Substitutions in a nanobody modelled against an actinomycete RNA methyltransferase

A histidine, set beside a glutamate in the short loop between a helix and a strand, marked the site examined on this RNA methyltransferase from Actinomycetota. The structures and all effects on binding came from prediction, and should be read as plausible estimates rather than measurements.

Target sequence: MAYDEDLAHRVRELLSGEQGVEEKPMFGGLAFLVDGNMAVVVSGQGGLMVRVRPEETAKLLSREHVAPMVMRGRQMRGWLRVSSAGLETKRQLRPWVSRGMDYARSLPPKERGYASRRGRRSS

Starting nanobody sequence: QLQLVESGGGLVQAGGSMRLSCAASGFISNYVVGWHRQAPGKQRELVAKIVGGGTYYDDSVKGRFTISRDNTKNTVYLQMNSLKVEDTAVYYCAAIGLGSDVFREYWGQGTQVTVSS

Computed backbone of the complex, before any changes:
């Protein structure tokens, strides 16, 4: 088991009924994607990685339990890590999952290629 | 394992000043470091936090408290000025890692600050 299965179950429950959601094991965790864009990742290192609007990253870092996501010594704009201590209740978890989903849905779908976008789906 | 040790707490008169220190067993530049406090019968609250080059303060301490970091000593400080009786609490140093290896919160044991009127 590479990630927190209880947290993954709780995220899955929050996203039940949402359209276009896919789960994908990646980065040693479980990613939840909407229309091909990652929204949140249940980390194998603990806690939740949350995709946020890049311009909101600095503001959100002032919240308790939040740290920047750092890859190869660089802070990743548009990504945050939330520790398990900040995710213990549904009231704590839901806003983070919703934020990640909202941003991911604002992005162009990755499942639809150029031809699909140009209306090659005649029906 | 990051270890954090607070020091500098004690008894002080209202209006006085005190500096808390949080000594870390590793390089604190790799962490988000903050000070929290818990007064008797109340929930723990964030007081101040250093994130990269930015600092954040609770409104109740803004202008009176200053958080700072000395990376060469692996120490974070909380300078507390114009202390009030309501600042009485156990103060905790806490850190969250910035890397991808292990993501968890590390906490010190706490140091008591008592402000007498």
């Amino acid at each position: 088991m590479a990630y927190d299965e209880d947290l993954a179950h709780r995220v899955r429950e929050l996203l039940s009924g949402e359209q276009g959601v896919e789960e994908k094991p990646m980065f040693g965790g479980l990613a939840f994607l909407v229309d091909g864009n990652m929204a949140v990742v249940v980390s194998g290192q603990g806690g939740l990685m949350v995709r946020v609007r890049p311009e909101e990253t600095a503001k959100l870092l002032s919240r308790e339990h939040v740290a920047p996501m750092v890859m190869r010594g660089r802070q990743m704009r548009g990504w945050l890590r939330v520790s398990s201590a900040g995710l213990e209740t549904k009231r704590q978890l839901r806003p983070w999952v919703s934020r990640g989903m909202d941003y991911a849905r604002s992005l162009p779908p990755k499942e639809r290629g150029y031809a699909s976008r140009r209306g090659r789906r005649s029906s | 394992q990051l270890q954090l040790v607070e020091s500098g707490g004690g008894l002080v008169q209202a209006g006085g000043s005190m500096r808390l220190s949080c000594a870390a067993s590793g390089f604190i530049s790799n962490y988000v470091v903050g000070w929290h406090r818990q007064a008797p019968g109340k929930q723990r609250e964030l007081v101040a936090k250093i994130v990269g080059g930015g600092t954040y303060y609770d409104d109740s301490v803004k202008g009176r408290f200053t958080i700072s970091r000395d990376n060469t000593k692996n120490t974070v400080y909380l300078q507390m000025n114009s202390l009030k009786v309501e600042d009485t609490a156990v103060y905790y140093c806490a850190a969250i890692g910035l890397g991808s290896d292990v993501f968890r919160e590390y906490w010190g044991q706490g140091t008591q600050v008592t402000v007498s009127s």

Residues were numbered sequentially along each chain, not by an antibody scheme. The starting nanobody met the target with its three complementarity-determining regions (CDR1 to CDR3) and with framework His36, which hydrogen-bonded to target Glu64. All substitutions were in the nanobody. Each variant was made from, and compared with, the running best, initially the starting design.

Lys49Asp + Tyr56Leu changed two CDR2 residues. Lys49 had hydrogen-bonded to the backbone of target Leu61, Arg63 and Val66, and Tyr56 had rested against target Ser62. The pair was predicted to impair binding, and the nanobody could no longer be placed reliably. Aspartate cannot donate hydrogen bonds to backbone carbonyls as lysine does, which offered a likely reason, although either substitution could have contributed.

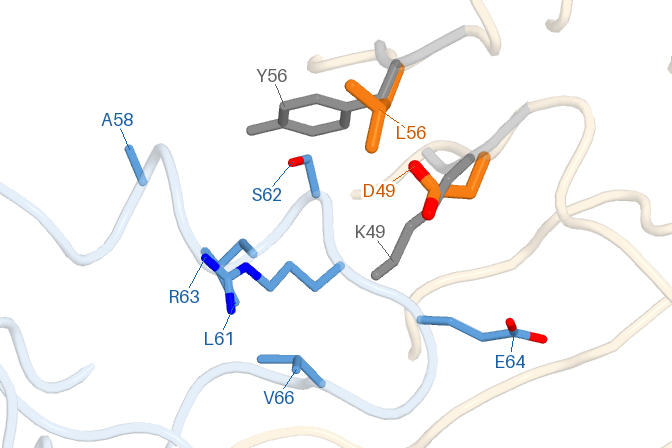
Lys49Asp + Tyr56Leu overlaid on the earlier pose near target Leu61, Ser62, Arg63 and Val66, with old side chains in gray, new ones in orange and target residues in blue. In every panel, a dashed line is a polar contact in that particular model; some don't hold up in repeat predictions, and the text doesn't count them.

Ile96Phe placed an aromatic ring in CDR3, where isoleucine had lain against target His65 and Ala67. The result was a predicted loss, with no dependable model of the complex. The ring may have been too bulky for the space over the target strand.

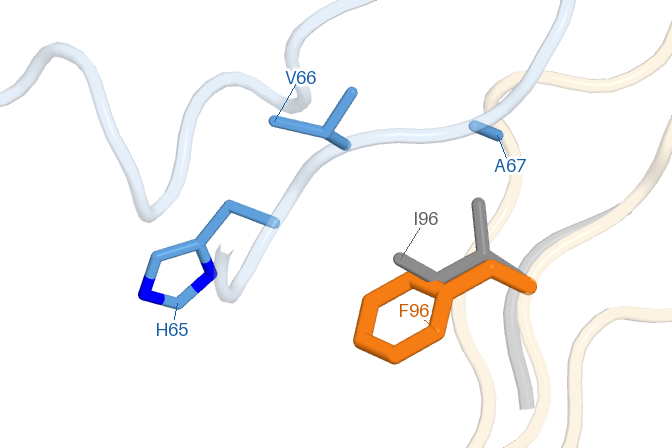
Ile96Phe overlaid on the earlier pose, beside target His65, Val66 and Ala67.

Asp101His + Glu105His replaced two acidic CDR3 residues. Asp101 had hydrogen-bonded through its backbone to target Gln45, while Glu105 had lain against target His65 and Ser83, hydrogen-bonding to both. Binding was predicted to suffer, and the nanobody's position became uncertain. Histidine probably could not reproduce the bonds of the Glu105 carboxylate, but that substitution was not tested alone.

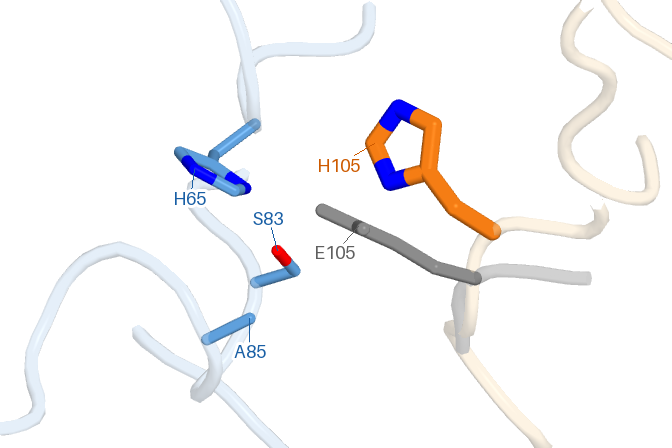
Glu105His with target His65, Ser83 and Ala85.

Phe103Ile altered the CDR3 residue that had contacted target Gln45, Gly46, Ala67, Arg81, Val82 and Ser83 and shared a main-chain hydrogen bond with Gln45. This substitution was predicted to impair binding. No well-defined complex emerged, suggesting that a shorter, branched side chain could not cover the surface spanned by the flat ring.

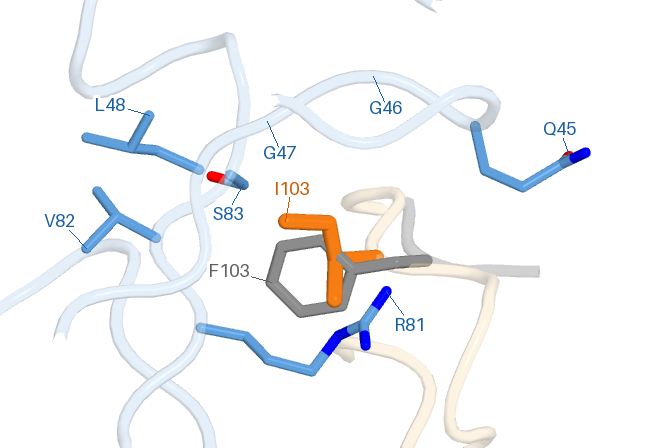
Phe103Ile among target Gln45, Gly46, Arg81, Val82 and Ser83.

In Tyr56Asn + Asp101Trp, the ring against target Ser62 became a small amide, and the residue whose backbone had bonded to target Gln45 became a large aromatic. A predicted loss followed, and the model was too uncertain for contacts to be read. The missing ring, the added bulk or both could have been responsible.

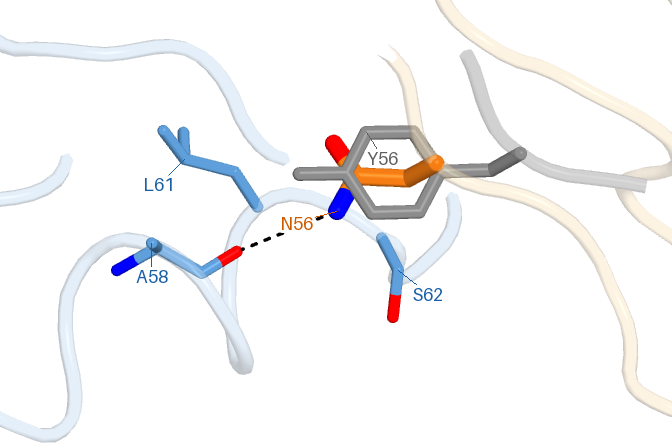
Tyr56Asn beside target Ala58, Leu61 and Ser62.

Gly99Trp + Glu105Leu changed a CDR3 glycine whose backbone had hydrogen-bonded to target Arg81, together with the glutamate facing target His65 and Ser83. The combination was predicted to impair binding and gave no reliable placement. Leucine has no side-chain group for hydrogen bonding, and tryptophan may have crowded or reshaped the loop, but these effects could not be separated.

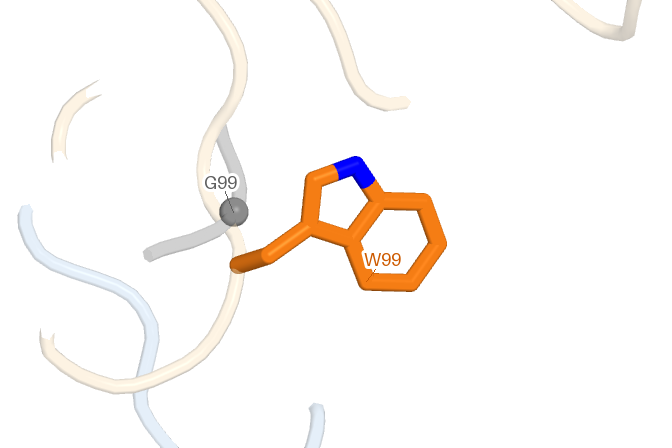
Gly99Trp, with no target residue near enough to be drawn.

Lys49Trp exchanged the amine that had reached the backbone of target Leu61, Arg63 and Val66 for an indole. It produced a predicted loss and left the binding geometry unresolved. Carbonyls at the end of a helix suit a slender, positively charged hydrogen-bond donor, a role that presumably neither tryptophan nor the earlier aspartate could fill.

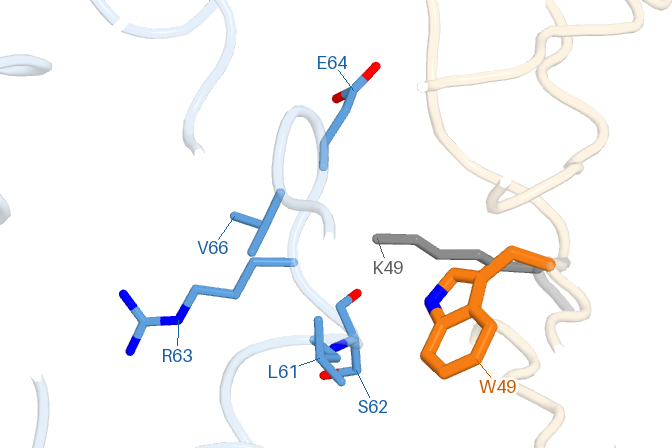
Lys49Trp overlaid on the earlier pose, near target Leu61, Arg63 and Val66.

Val102Asn introduced a polar side chain at a CDR3 position that had only grazed target Gln45 and Arg81. Predicted binding was essentially unchanged, and the substitution was not kept. Asn102 remained at the fringe of Gln45, while nanobody Val32 and Leu98 gained contacts with target Pro68 and Val70, respectively. Position 102 seemed to contribute little directly.

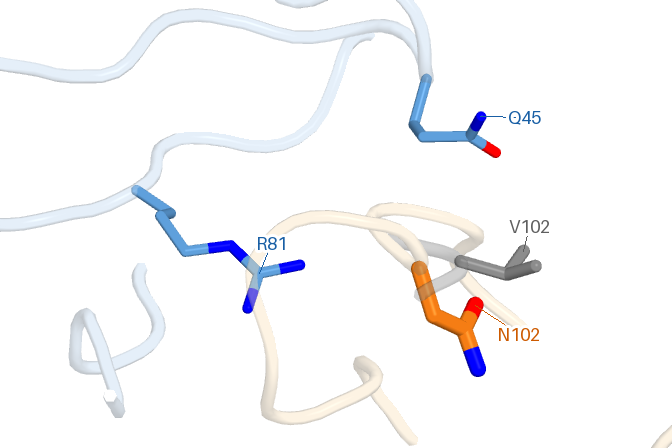
Val102Asn with target Gln45 and Arg81.

Val102Gly + Phe103Tyr removed that peripheral side chain and added a hydroxyl to the ring lying among target Gln45, Ala67 and Arg81. The variant was predicted to impair binding, and its orientation on the target was unclear. The hydroxyl may have lacked room or a polar partner, or glycine may have loosened the loop next to the ring.

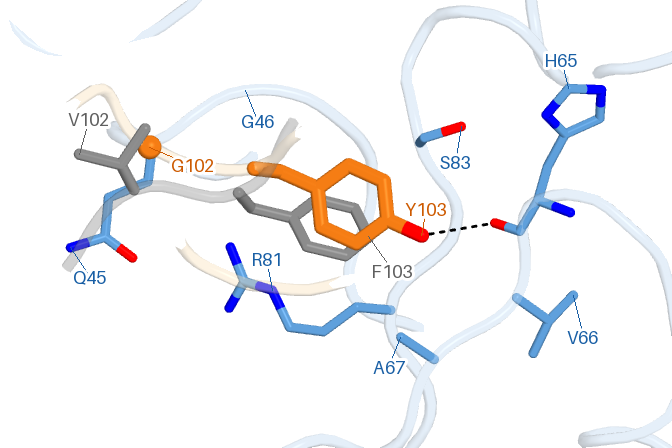
Val102Gly + Phe103Tyr near target Gln45, Gly46, Ala67, Arg81 and Ser83.

Ile96Ser put a small polar residue where isoleucine had covered target His65 and Ala67. The outcome was a predicted loss, without a trustworthy model of the interface. Taken with Ile96Phe, this suggested that the position called for a nonpolar side chain of intermediate size.

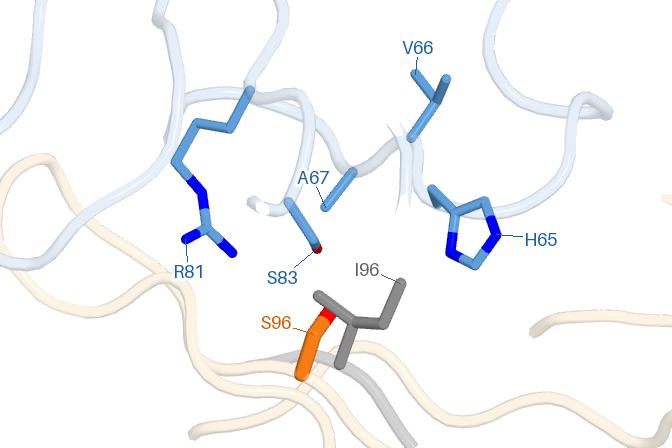
Ile96Ser facing target His65, Val66 and Ala67.

Val32Thr + Ile96Leu made two conservative changes, to the CDR1 valine against target Ala67 and to the isoleucine against target His65 and Ala67. The pair gave a large predicted gain and became the running best. Leu96 contacted Val66 as well as His65 and Ala67, whereas Thr32 only skimmed target Val66, Ala67 and Pro68. Nanobody Leu98 shifted from target Pro68 to Gln45, and Gly99 lost its bond to target Arg81. Leucine branches farther from the backbone than isoleucine and may have fitted the strand better, although the gain could not be assigned to either substitution alone.

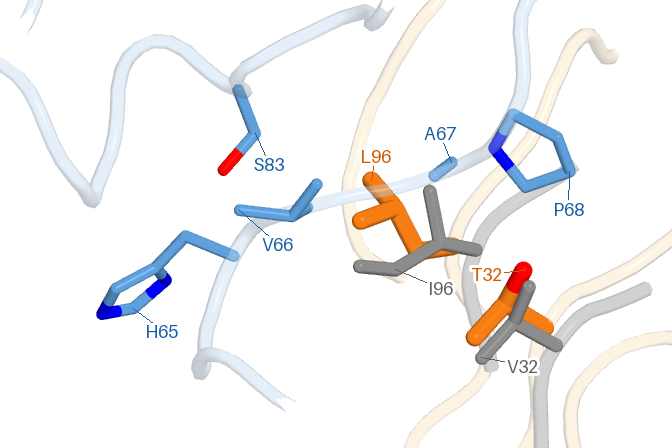
Val32Thr + Ile96Leu along target His65, Val66, Ala67 and Pro68.

Leu96Val + Asp101Arg shortened the side chain over target His65, Val66 and Ala67 and reversed the charge at position 101, by then only lightly touching target Gln45. Binding was predicted to weaken. Val96 made only marginal contact with target His65, Ala67 and Ser83, and Arg101 stayed peripheral. Added contacts from nanobody Lys49 and Tyr56 to the target helix did not compensate. Valine probably fell short of the strand, though arginine may also have cost something.

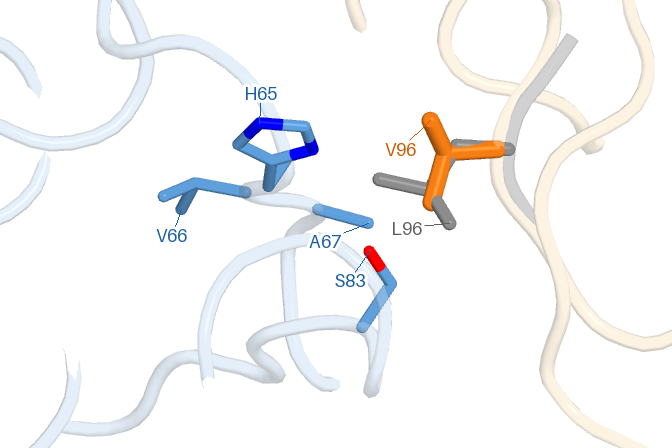
Leu96Val with target His65, Val66, Ala67 and Ser83.

Leu98His + Phe103Trp changed the CDR3 leucine against target Gln45 and enlarged the ring against target Ala67, Arg81, Val82 and Ser83. The predicted loss was large, and no convincing bound arrangement remained. An indole too big for the phenylalanine's space would be consistent with the earlier variants at 103, but an effect of His98 could not be excluded.

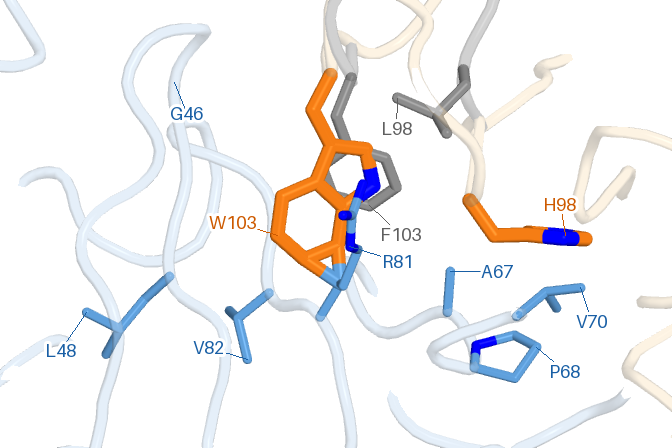
Leu98His + Phe103Trp near target Gly46, Ala67, Pro68, Arg81 and Val82.

Tyr56Ala cut the CDR2 side chain against target Ser62 back to a methyl group. On its own, this was predicted to impair binding severely. Ala56 still touched Ser62, nanobody Glu105 gained a contact with target His65, and nanobody framework Leu46 lost one with target Glu64. These modest shifts did not explain the size of the loss, though the broad ring may have steadied the nanobody against the helix.

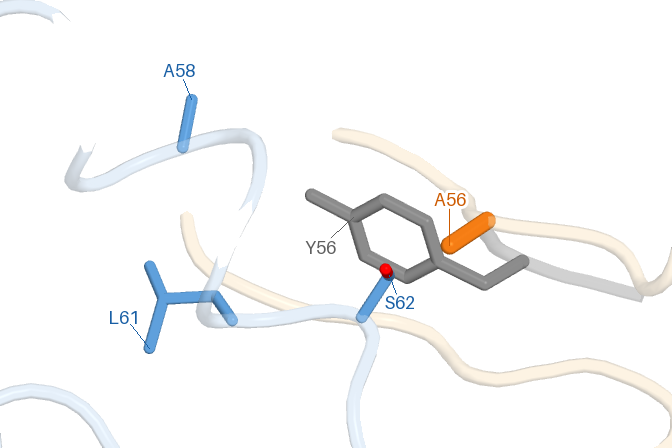
Tyr56Ala beside target Ala58, Leu61 and Ser62.

Asp101Gly removed the side chain of a CDR3 residue that had only brushed target Gln45. It was predicted to improve binding and joined Thr32 and Leu96 in the running best. Gly101 was similarly peripheral, and the contact between nanobody Leu46 and target Glu64 disappeared, so contacts did not account for the gain. Glycine may have let the loop turn with less strain.

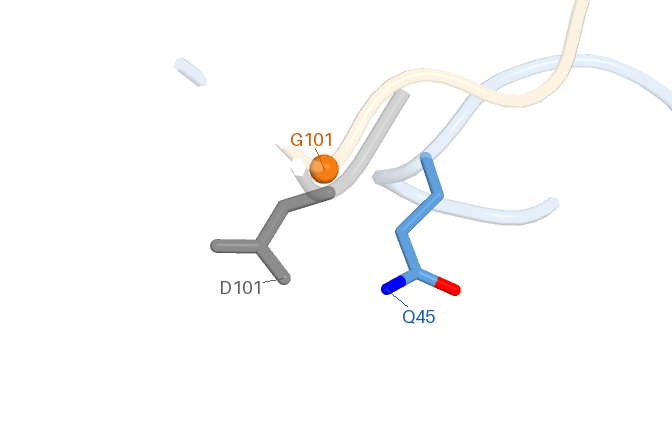
Asp101Gly next to target Gln45.

Thr32Val + Val102Leu restored the original CDR1 residue where threonine had skimmed target Val66, Ala67 and Pro68, and lengthened the side chain at the edge of target Gln45. A predicted loss resulted. Val32 again lay against Ala67, and Leu102 stayed marginal. Elsewhere in the nanobody, Leu98 moved from target Gln45 back to Pro68, Phe103 reached target Gly46, and Val51 lost contact with target Leu61. Position 32 may therefore have influenced how the nanobody sat, although Leu102 could have shared responsibility.

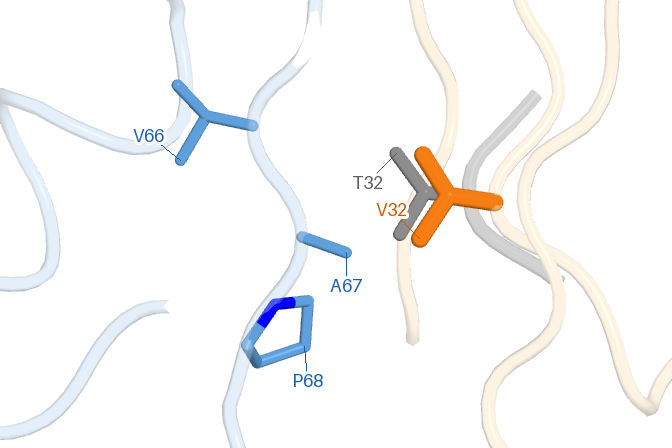
Thr32Val with target Val66, Ala67 and Pro68.

Val51Glu brought a charge into CDR2, where valine had contacted target Leu61 and Pro68. The substitution was predicted to impair binding. Glu51 kept both contacts, but nanobody Tyr56 lost the hydrogen bond it had made to the backbone of target Ala58 in the running best. A carboxylate was probably costly to withdraw from water beside such nonpolar residues.

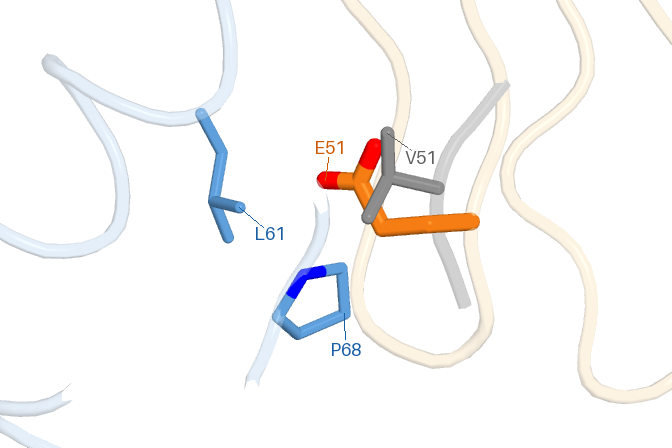
Val51Glu beside target Leu61 and Pro68.

Thr32Met + Phe103Thr lengthened the side chain bordering target Val66, Ala67 and Pro68, and replaced the ring against target Ala67, Arg81, Val82 and Ser83 with a small polar group. This brought a large predicted loss, and the complex could not be modelled with confidence. Removal of the ring was a likely cause, given Phe103Ile, and methionine may also have crowded the strand.

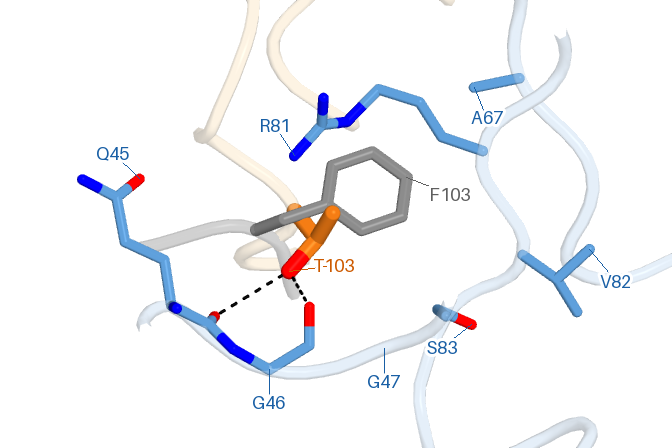
Phe103Thr among target Gln45, Ala67, Arg81, Val82 and Ser83.

The best design overall carried Val32Thr + Ile96Leu + Asp101Gly. It showed a large predicted gain over the starting nanobody, and its interface was modelled with confidence.

Final nanobody sequence: QLQLVESGGGLVQAGGSMRLSCAASGFISNYTVGWHRQAPGKQRELVAKIVGGGTYYDDSVKGRFTISRDNTKNTVYLQMNSLKVEDTAVYYCAALGLGSGVFREYWGQGTQVTVSS

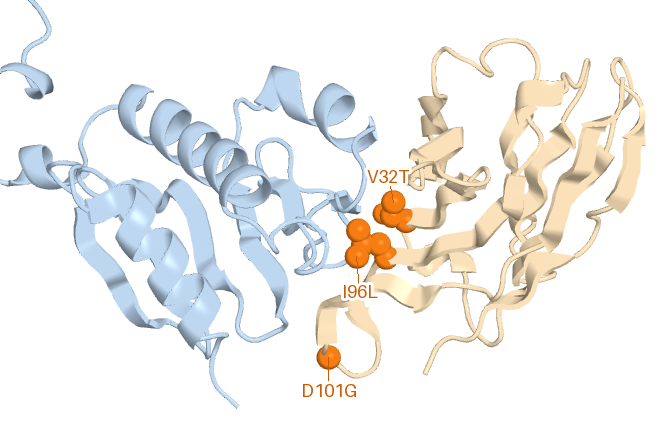
The whole final complex, with the target in pale blue, the nanobody in pale orange and the side chains that differ from the start as orange spheres.

Overall, the predictions favored closely sized nonpolar side chains in CDR3. Phenylalanine at 103 lay against target Ala67 and Arg81 to Ser83, with its backbone bonded to that of Gln45, and leucine at 96, introduced together with threonine at 32, covered target His65 to Ala67. In CDR2, they favored lysine at 49 for the backbone of target Leu61, Arg63 and Val66, nonpolar valine at 51 over target Leu61 and Pro68, and tyrosine at 56 along the target helix. Nanobody Glu105, bonded to target His65 and Ser83, and His36, bonded to target Glu64, supplied further polar contacts, although the former was replaced only in pairs and the latter was never varied.

At the edge of the interface, the predictions preferred glycine at 101 and tolerated asparagine at 102. They disfavored removing the amine at 49, placing an acid at 51, removing the ring at 56, and using a small or aromatic residue at 96. Every variant that replaced Phe103, even with another aromatic residue, was predicted to impair binding.